# Designing a minibinder against the methyltransferase RsmD

A tyrosine stands at the end of a run of lysines and arginine on RsmD, a 16S rRNA guanine methyltransferase from Chloroflexota. This protein, or possibly one domain of it, is our target.

Target sequence: MPKELRPTTSKVLSAIFSMVGPNGFYKKKVVDMFAGTGNFGISCIKRGASEVTFLEINKKRCKKISDLLKQFPNEKNLHVINGNIPTIISRISHTADIIFIDPPYNYLSFEKIMESLEGNDILKPGSLIFIEHSSKITLPDFYNNINIVKRKKYGDSAVTFFHRKIGNLK

The starting binder has 77 residues, forming two helices joined by an acidic loop.

Starting sequence: MSESERERRRRLREYARELIRDIRLLIKFIRMFLQGDDDDDDDDESDPEDDRNNFRNLIRQLIEAIRELIRVIRMLQ

A model of the two together, with the target as the first chain:
């Protein structure tokens, strides 16, 4: 079954929430890329994220996410952007502490996404990036100033954890 | 002390606070490895040698962040 037709696996979500910790989303700004049902981003809202942006190409999924967001009191800080990734990354209006990237099964253009995140000043030192991908591929140890933290593998799925490099003098 | 020197010192203190926050994050990740919590994930099929390399890289990042913080503190003296 194509990944775009399923929510993110519970093992991957559990791994991400374990790495970030119980208060790790409190007052954090989050980007949910290839949002699908929006399960990740909505879970972050429930854990106290202050601002969440969902990127999704399918208009019907965007509408469903938008309708779900109406239940939250901080709706004005919750954004749904319909369009193609990485093109719509330039439309994100905030920096992100946490970014989740869960593309369709055959997606391989992660370097383009990372370049766009850096080029649009979305990242800050210590920003966390989680990528769910096929376990048949191994992502690089770094993308410019974005360094690997850990890889986890669960059958045919893997999640690779990165952070924005710390210690840059500006 | 001049106004521009006061502003420079304020920016350095803010940068130091950011470094401290990032150091705390790195320590949290390192704690997870040291306590074996990631290795207790029975369903995790990851390569242990890869974990060792990634842990070493986290340690390097922590050392660099601490060195940068020390540099900033010395600039504030």
């Amino acid at each position: 079954m194509p990944k775009e037709l399923r929510p993110t696996t519970s093992k991957v979500l559990s791994a991400i929430f374990s790495m970030v910790g119980p208060n790790g989303f409190y007052k954090k700004k989050v980007v949910d890329m290839f949002a699908g049902t929006g399960n990740f981003g909505i879970s972050c809202i429930k854990r106290g994220a202050s601002e969440v942006t969902f990127l999704e190409i399918n208009k019907k999924r965007c509408k469903k996410i938008s309708d779900l967001l109406k239940q939250f009191p901080n709706e004005k800080n919750l954004h749904v952007i319909n369009g193609n990734i990485p093109t719509i990354i330039s439309r994100i209006s905030h920096t992100a502490d946490i970014i989740f990237i869960d593309p369709p099964y055959n997606y391989l253009s992660f370097e383009k996404i990372m370049e766009s995140l850096e080029g649009n000043d979305i990242l800050k030192p210590g920003s966390l990036i989680f990528i769910e991908h096929s376990s048949k591929i191994t992502l690089p140890d770094f993308y410019n100033n974005i360094n690997i933290v850990k890889r986890k593998k669960y059958g045919d799925s893997a999640v690779t954890f990165f952070h924005r490099k710390i210690g840059n003098l500006k | 002390m001049s106004e521009s020197e006061r502003e420079r010192r304020r920016r350095l203190r803010e940068y130091a606070r950011e470094l401290i926050r990032d150091i705390r994050l790195l320590i949290k990740f390192i704690r997870m490895f040291l306590q074996g919590d990631d290795d207790d994930d029975d369903d995790d099929e990851s390569d242990p040698e890869d974990d060792r390399n990634n842990f070493r890289n986290l340690i390097r990042q922590l050392i660099e962040a601490i060195r940068e913080l020390i540099r900033v503190i010395r600039m504030l003296q």

Every structure and outcome here is computed, and none is measured. Swapped residues always belong to the binder, and each variant is compared with the baseline, the best design so far.

## Histidine in place of Tyr15, tyrosine in place of Ser46

Tyr15, in the first helix, has no lasting partner, while Ser46, in the loop, hydrogen-bonds to the backbone of the target's Arg151. Do these swaps hurt binding?

Yes, they are predicted to, and no reliable pose emerges. A bulky ring may not fit where serine meets the target's backbone, though either swap could be responsible.

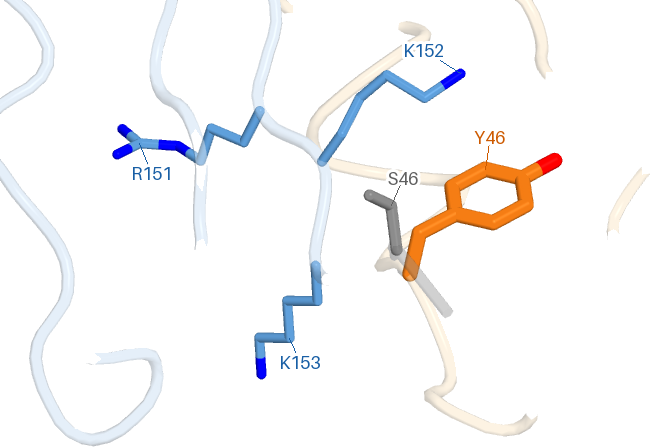
Tyrosine in place of Ser46 near the target's Arg151, Lys152 and Lys153, with the old side chain gray, the new one orange and target residues blue. These views use one predicted model apiece and draw its polar contacts as dashes; a bond that most other predictions lack is treated as absent in the text.

## Histidine in place of Phe33, glutamate in place of Asp41

Phe33, in the first helix, rests against the target's Lys150. Asp41, in the loop, forms a salt bridge with the target's Lys152 and hydrogen-bonds to its Tyr154. Before ordering this variant, should you expect it to hurt binding?

Yes, predicted binding suffers, and the binder's placement becomes uncertain. Histidine is more polar than phenylalanine, and glutamate holds its charge farther out than aspartate. Either could spoil the fit.

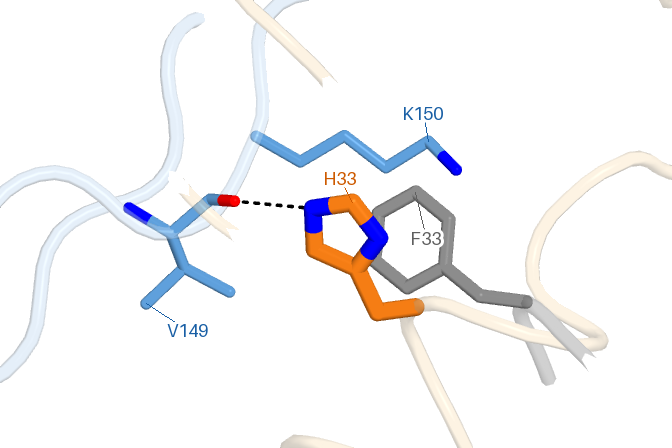
Histidine in place of Phe33, beside the target's Val149 and Lys150.

## Methionine in place of Glu68

Glu68, in the second helix, makes no regular contact with the target. How does methionine change affinity?

It probably leaves predicted affinity unchanged. Methionine only grazes the target's Lys170, apparently burying too little surface to matter. The baseline stays.

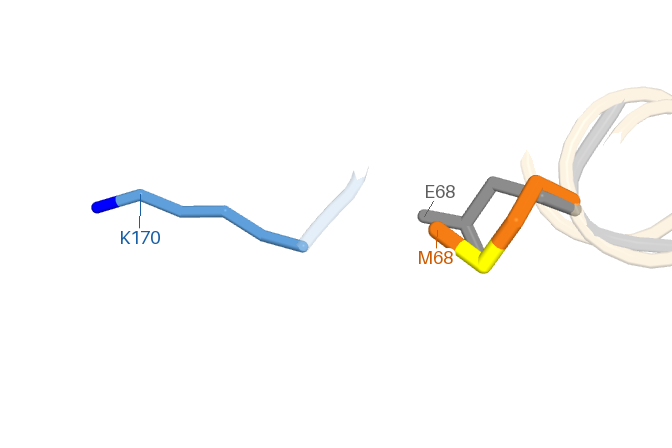
Methionine in place of Glu68 near the target's Lys170, with the old binder laid onto the new pose.

## Tyrosine in place of Glu45

Glu45, in the loop, lies against the target's Lys153, pairs backbone to backbone with it, and hydrogen-bonds to the backbone of its Gly155. Would tyrosine be expected to raise or lower binding?

Lower it, most likely, as no dependable pose is found. Tyrosine could in principle keep the backbone pairing, so the cause may be its bulk or the loss of negative charge beside a lysine.

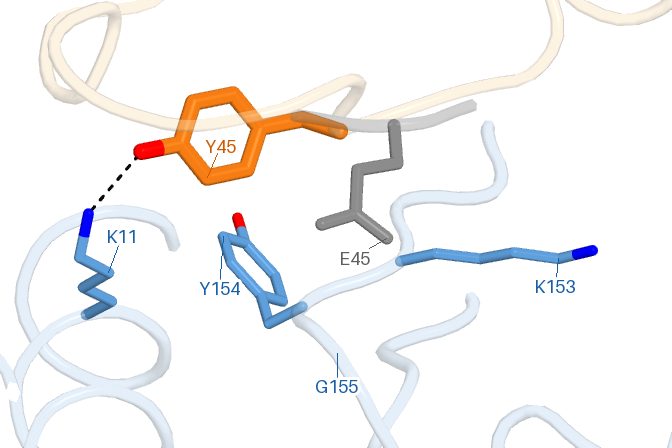
Tyrosine in place of Glu45, with the target's Lys11, Lys153, Tyr154 and Gly155.

## Leucine in place of Tyr15, tyrosine in place of Phe29

Tyr15 has no regular partner, whereas Phe29, in the same helix, nestles among the target's Leu128, Val149 and Phe161. Does this pair reduce binding?

Yes, the prediction is weaker binding, with no settled pose. Burying a hydroxyl among greasy side chains is plausibly costly, but the leucine's part cannot be separated out.

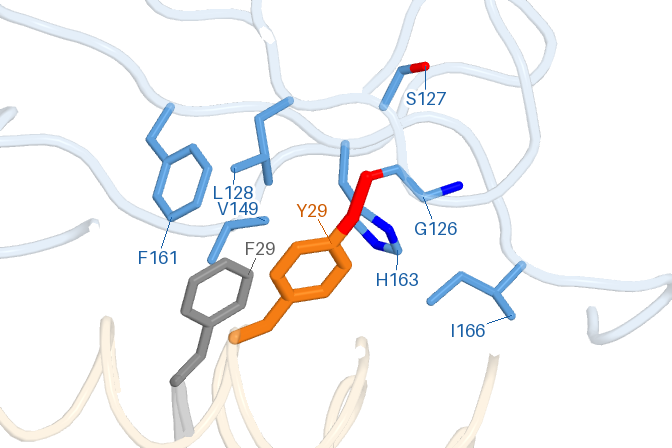
Tyrosine in place of Phe29, among target residues including Leu128, Val149 and Phe161.

## Arginine in place of Tyr15, alanine in place of Ser46

Tyr15 is again unengaged, and Ser46 bonds to the backbone of the target's Arg151. Do these swaps hurt binding?

Yes, modelled binding falls, and the pose is unreliable. Alanine lacks serine's hydroxyl, which may help position the loop, although the arginine could also contribute.

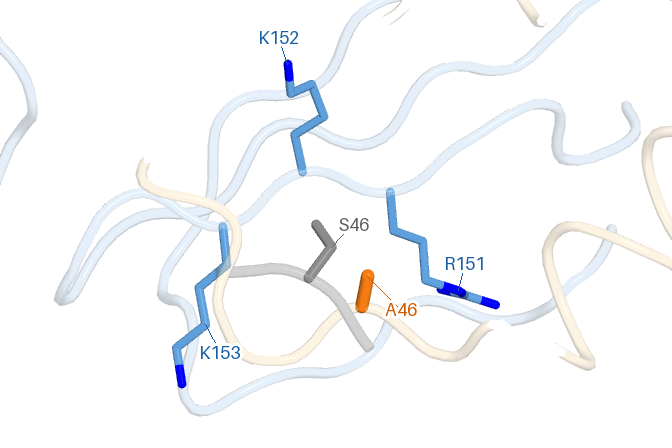
Alanine in place of Ser46, near the target's Arg151, Lys152 and Lys153.

## Arginine in place of Tyr15, lysine in place of Asn53

Neither Tyr15 nor Asn53, in the second helix, holds a contact with the target. Would you order this variant, or expect binding to suffer?

It is actually predicted to help. Lys53 forms a salt bridge with the target's Asp141, despite lying near the like charge of its Arg151. Arg15 brushes the target's Leu169, and the binder's Asp44 gains a salt bridge to the target's Lys152.

The added charge pairing may explain the gain, though neither swap is tested alone. Since arginine is tolerated here, suspicion for the previous loss shifts toward the alanine. Both swaps enter the baseline.

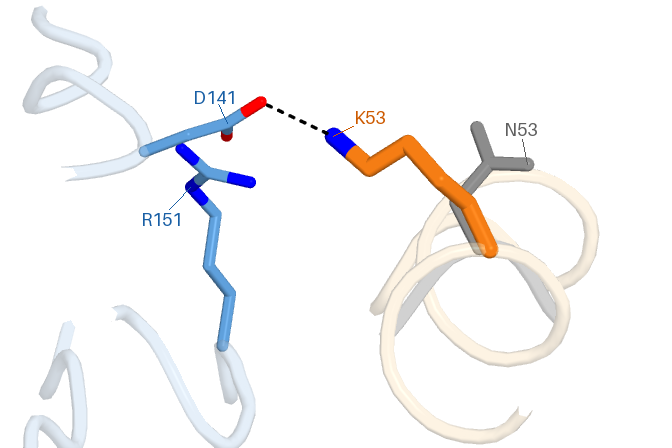
Lysine in place of Asn53, with the target's Asp141 and Arg151.

## Histidine in place of Gln35, glutamine in place of Asp50

Gln35, in the first helix, just reaches the target's Ser18. Asp50, in the second, forms a salt bridge with the target's Arg151 while sitting near its acidic Asp141. How do the swaps change affinity?

Predicted affinity drops sharply, and no trustworthy pose remains. Losing the salt bridge probably outweighs any relief from repulsion, but histidine may share the blame.

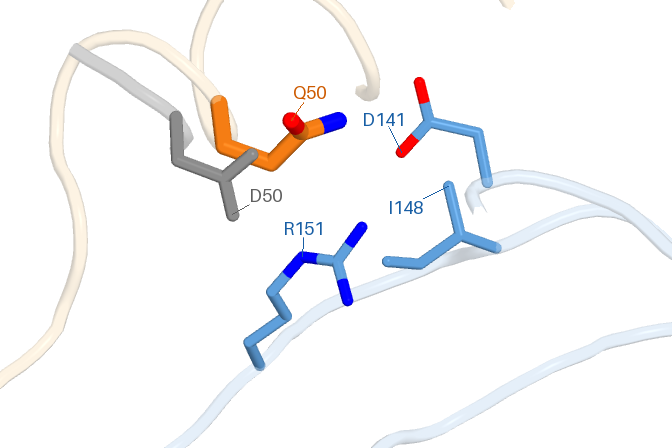
Glutamine in place of Asp50, near the target's Asp141, Ile148 and Arg151.

## Leucine in place of Phe33

In the current baseline, Phe33 leans on the target's Val149 and Lys150. Should leucine raise or lower binding?

Lower it, according to the prediction. Leucine touches the same residues, so the contacts alone do not explain the loss. A broad, nonpolar ring may cover this surface better, which would also fit the earlier histidine variant.

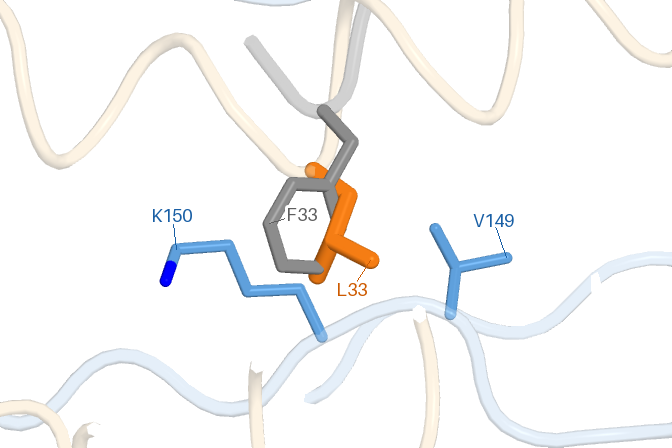
Leucine in place of Phe33, against the target's Val149 and Lys150.

## Leucine in place of Asp51, phenylalanine in place of Glu64

Both sit in the second helix, where Asp51 forms a salt bridge with the target's Lys150 and Glu64 skims its Leu169. Does the pair reduce binding?

Yes, predicted binding falls steeply, leaving the pose uncertain. Leucine cannot balance the lysine's charge, a likely cause, though the phenylalanine is not tested separately.

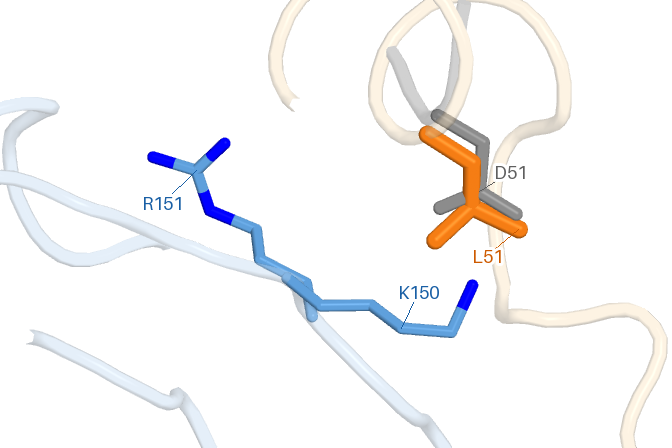
Leucine in place of Asp51 near the target's Lys150 and Arg151, with the variant laid onto the earlier design's pose.

## Glutamate in place of Asp22

Asp22, in the first helix, sits against Ile166 in the target's C-terminal tail. Does lengthening it by one carbon hurt binding?

No, it is predicted to help greatly. Glu22 contacts the target's Lys165 and Ile166 and hydrogen-bonds to the latter's backbone. The pose shifts, and the binder's Arg15 now lies along the target's Ile166 and Leu169 and bonds to its Gly167 backbone. In exchange, the binder's Leu25 and Leu26 leave the target's Ile166, and Phe29 leaves its Gly126.

The charge is unchanged, so extra reach is the likely explanation. This swap joins the baseline.

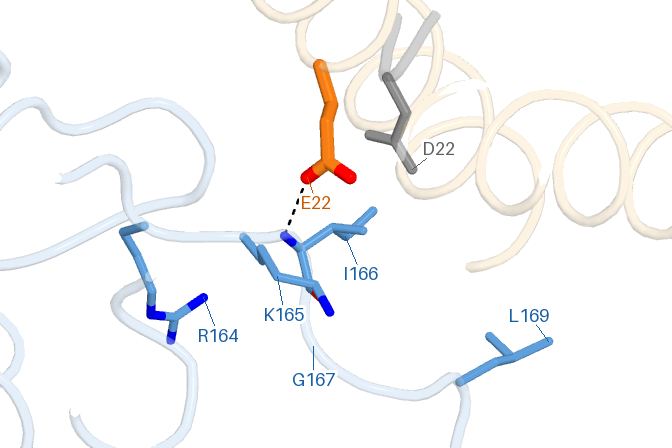
Glutamate in place of Asp22, beside target residues including Lys165, Ile166 and Gly167.

## Alanine in place of Asp44

Asp44, in the loop, touches the target's Lys152 and Tyr154 and hydrogen-bonds to its Lys153 backbone. Before you order alanine here, would it hurt binding?

No, it is essentially neutral in the prediction. Alanine still touches Lys152 and Tyr154, but the hydrogen bond goes. The binder's Glu45 also loses its packing against the target's Lys153, and Ser46 its bond to Arg151. The remaining contacts apparently suffice, so that serine bond may not be essential in itself. The baseline keeps aspartate.

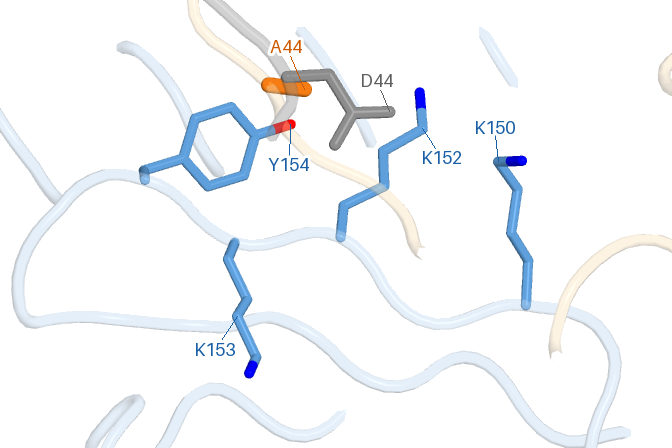
Alanine in place of Asp44, with the target's Lys150, Lys152, Lys153 and Tyr154.

## Asparagine in place of Asp40

Asp40 is a loop residue without a regular target partner. How does removing its charge change affinity?

Predicted affinity stays about the same. Asparagine finds no partner either, suggesting that this charge contributes little. The swap is not kept.

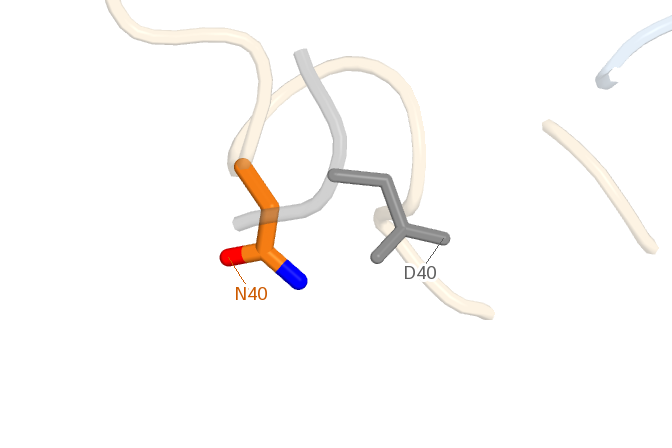
Asparagine in place of Asp40, with the old binder laid onto the new pose and no target residue close enough to draw.

## Serine in place of Glu45, glutamine in place of Leu58

Glu45 rests on the target's Lys153 and pairs with its backbone, while Leu58, in the second helix, lightly touches the target's Val149. Would these swaps be expected to raise or lower binding?

Lower it, and by a wide margin, with no convincing pose. Serine, like tyrosine earlier, removes Glu45's charge, which may be the common cause. A polar glutamine could also disturb the hydrophobic packing around position 58.

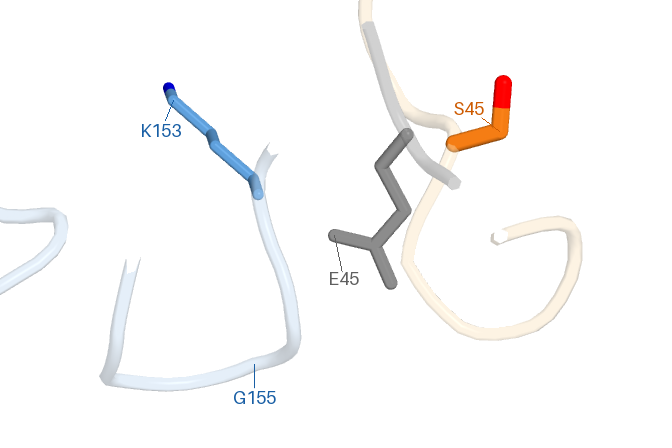
Serine in place of Glu45, near the target's Lys153 and Gly155.

## Glycine in place of Asp39

Asp39, in the loop, has no lasting contact with the target. Does glycine reduce binding?

No, predicted binding holds, and glycine makes no contact either. The binder's Asp50 moves away from the like charge of the target's Asp141, while Gln61 loses touch with its Lys165, changes that may offset each other. The baseline stays.

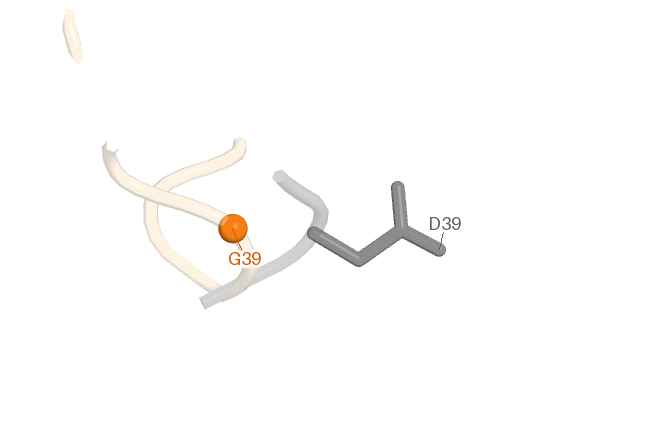
Glycine in place of Asp39, with no target residue close enough to draw.

## What this target wants

The best design carries arginine in place of Tyr15, glutamate in place of Asp22 and lysine in place of Asn53. It is predicted to bind far better than the start, with a confidently modelled interface.

Final sequence: MSESERERRRRLRERARELIREIRLLIKFIRMFLQGDDDDDDDDESDPEDDRKNFRNLIRQLIEAIRELIRVIRMLQ

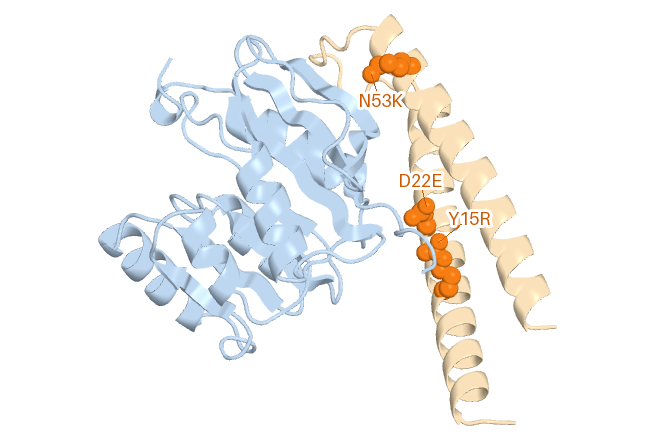
The final complex, with the target pale blue, the binder pale orange and side chains that differ from the start as orange spheres.

The predictions favor acidic side chains facing the target's basic residues: Asp51 for Lys150, Asp50 for Arg151, Asp41 for Lys152 and Asp43 for Lys11. They also favor keeping the binder's Glu45 and Ser46 along that basic strand, and placing Lys53 opposite the target's Asp141.

In the binder's first helix, they favor phenylalanine at 29, against the target's Met19, Val149 and His163, and at 33, against its Lys150. The target's tail appears to suit long side chains that can hydrogen-bond to its backbone, as Glu22 and Arg15 do.

The models argue against neutralizing Glu45, Asp50 or Asp51, and against smaller or more polar replacements for the phenylalanines, though much of that evidence comes from paired swaps. Binder positions 39, 40, 44 and 68 tolerate the swaps tried, with no predicted gain.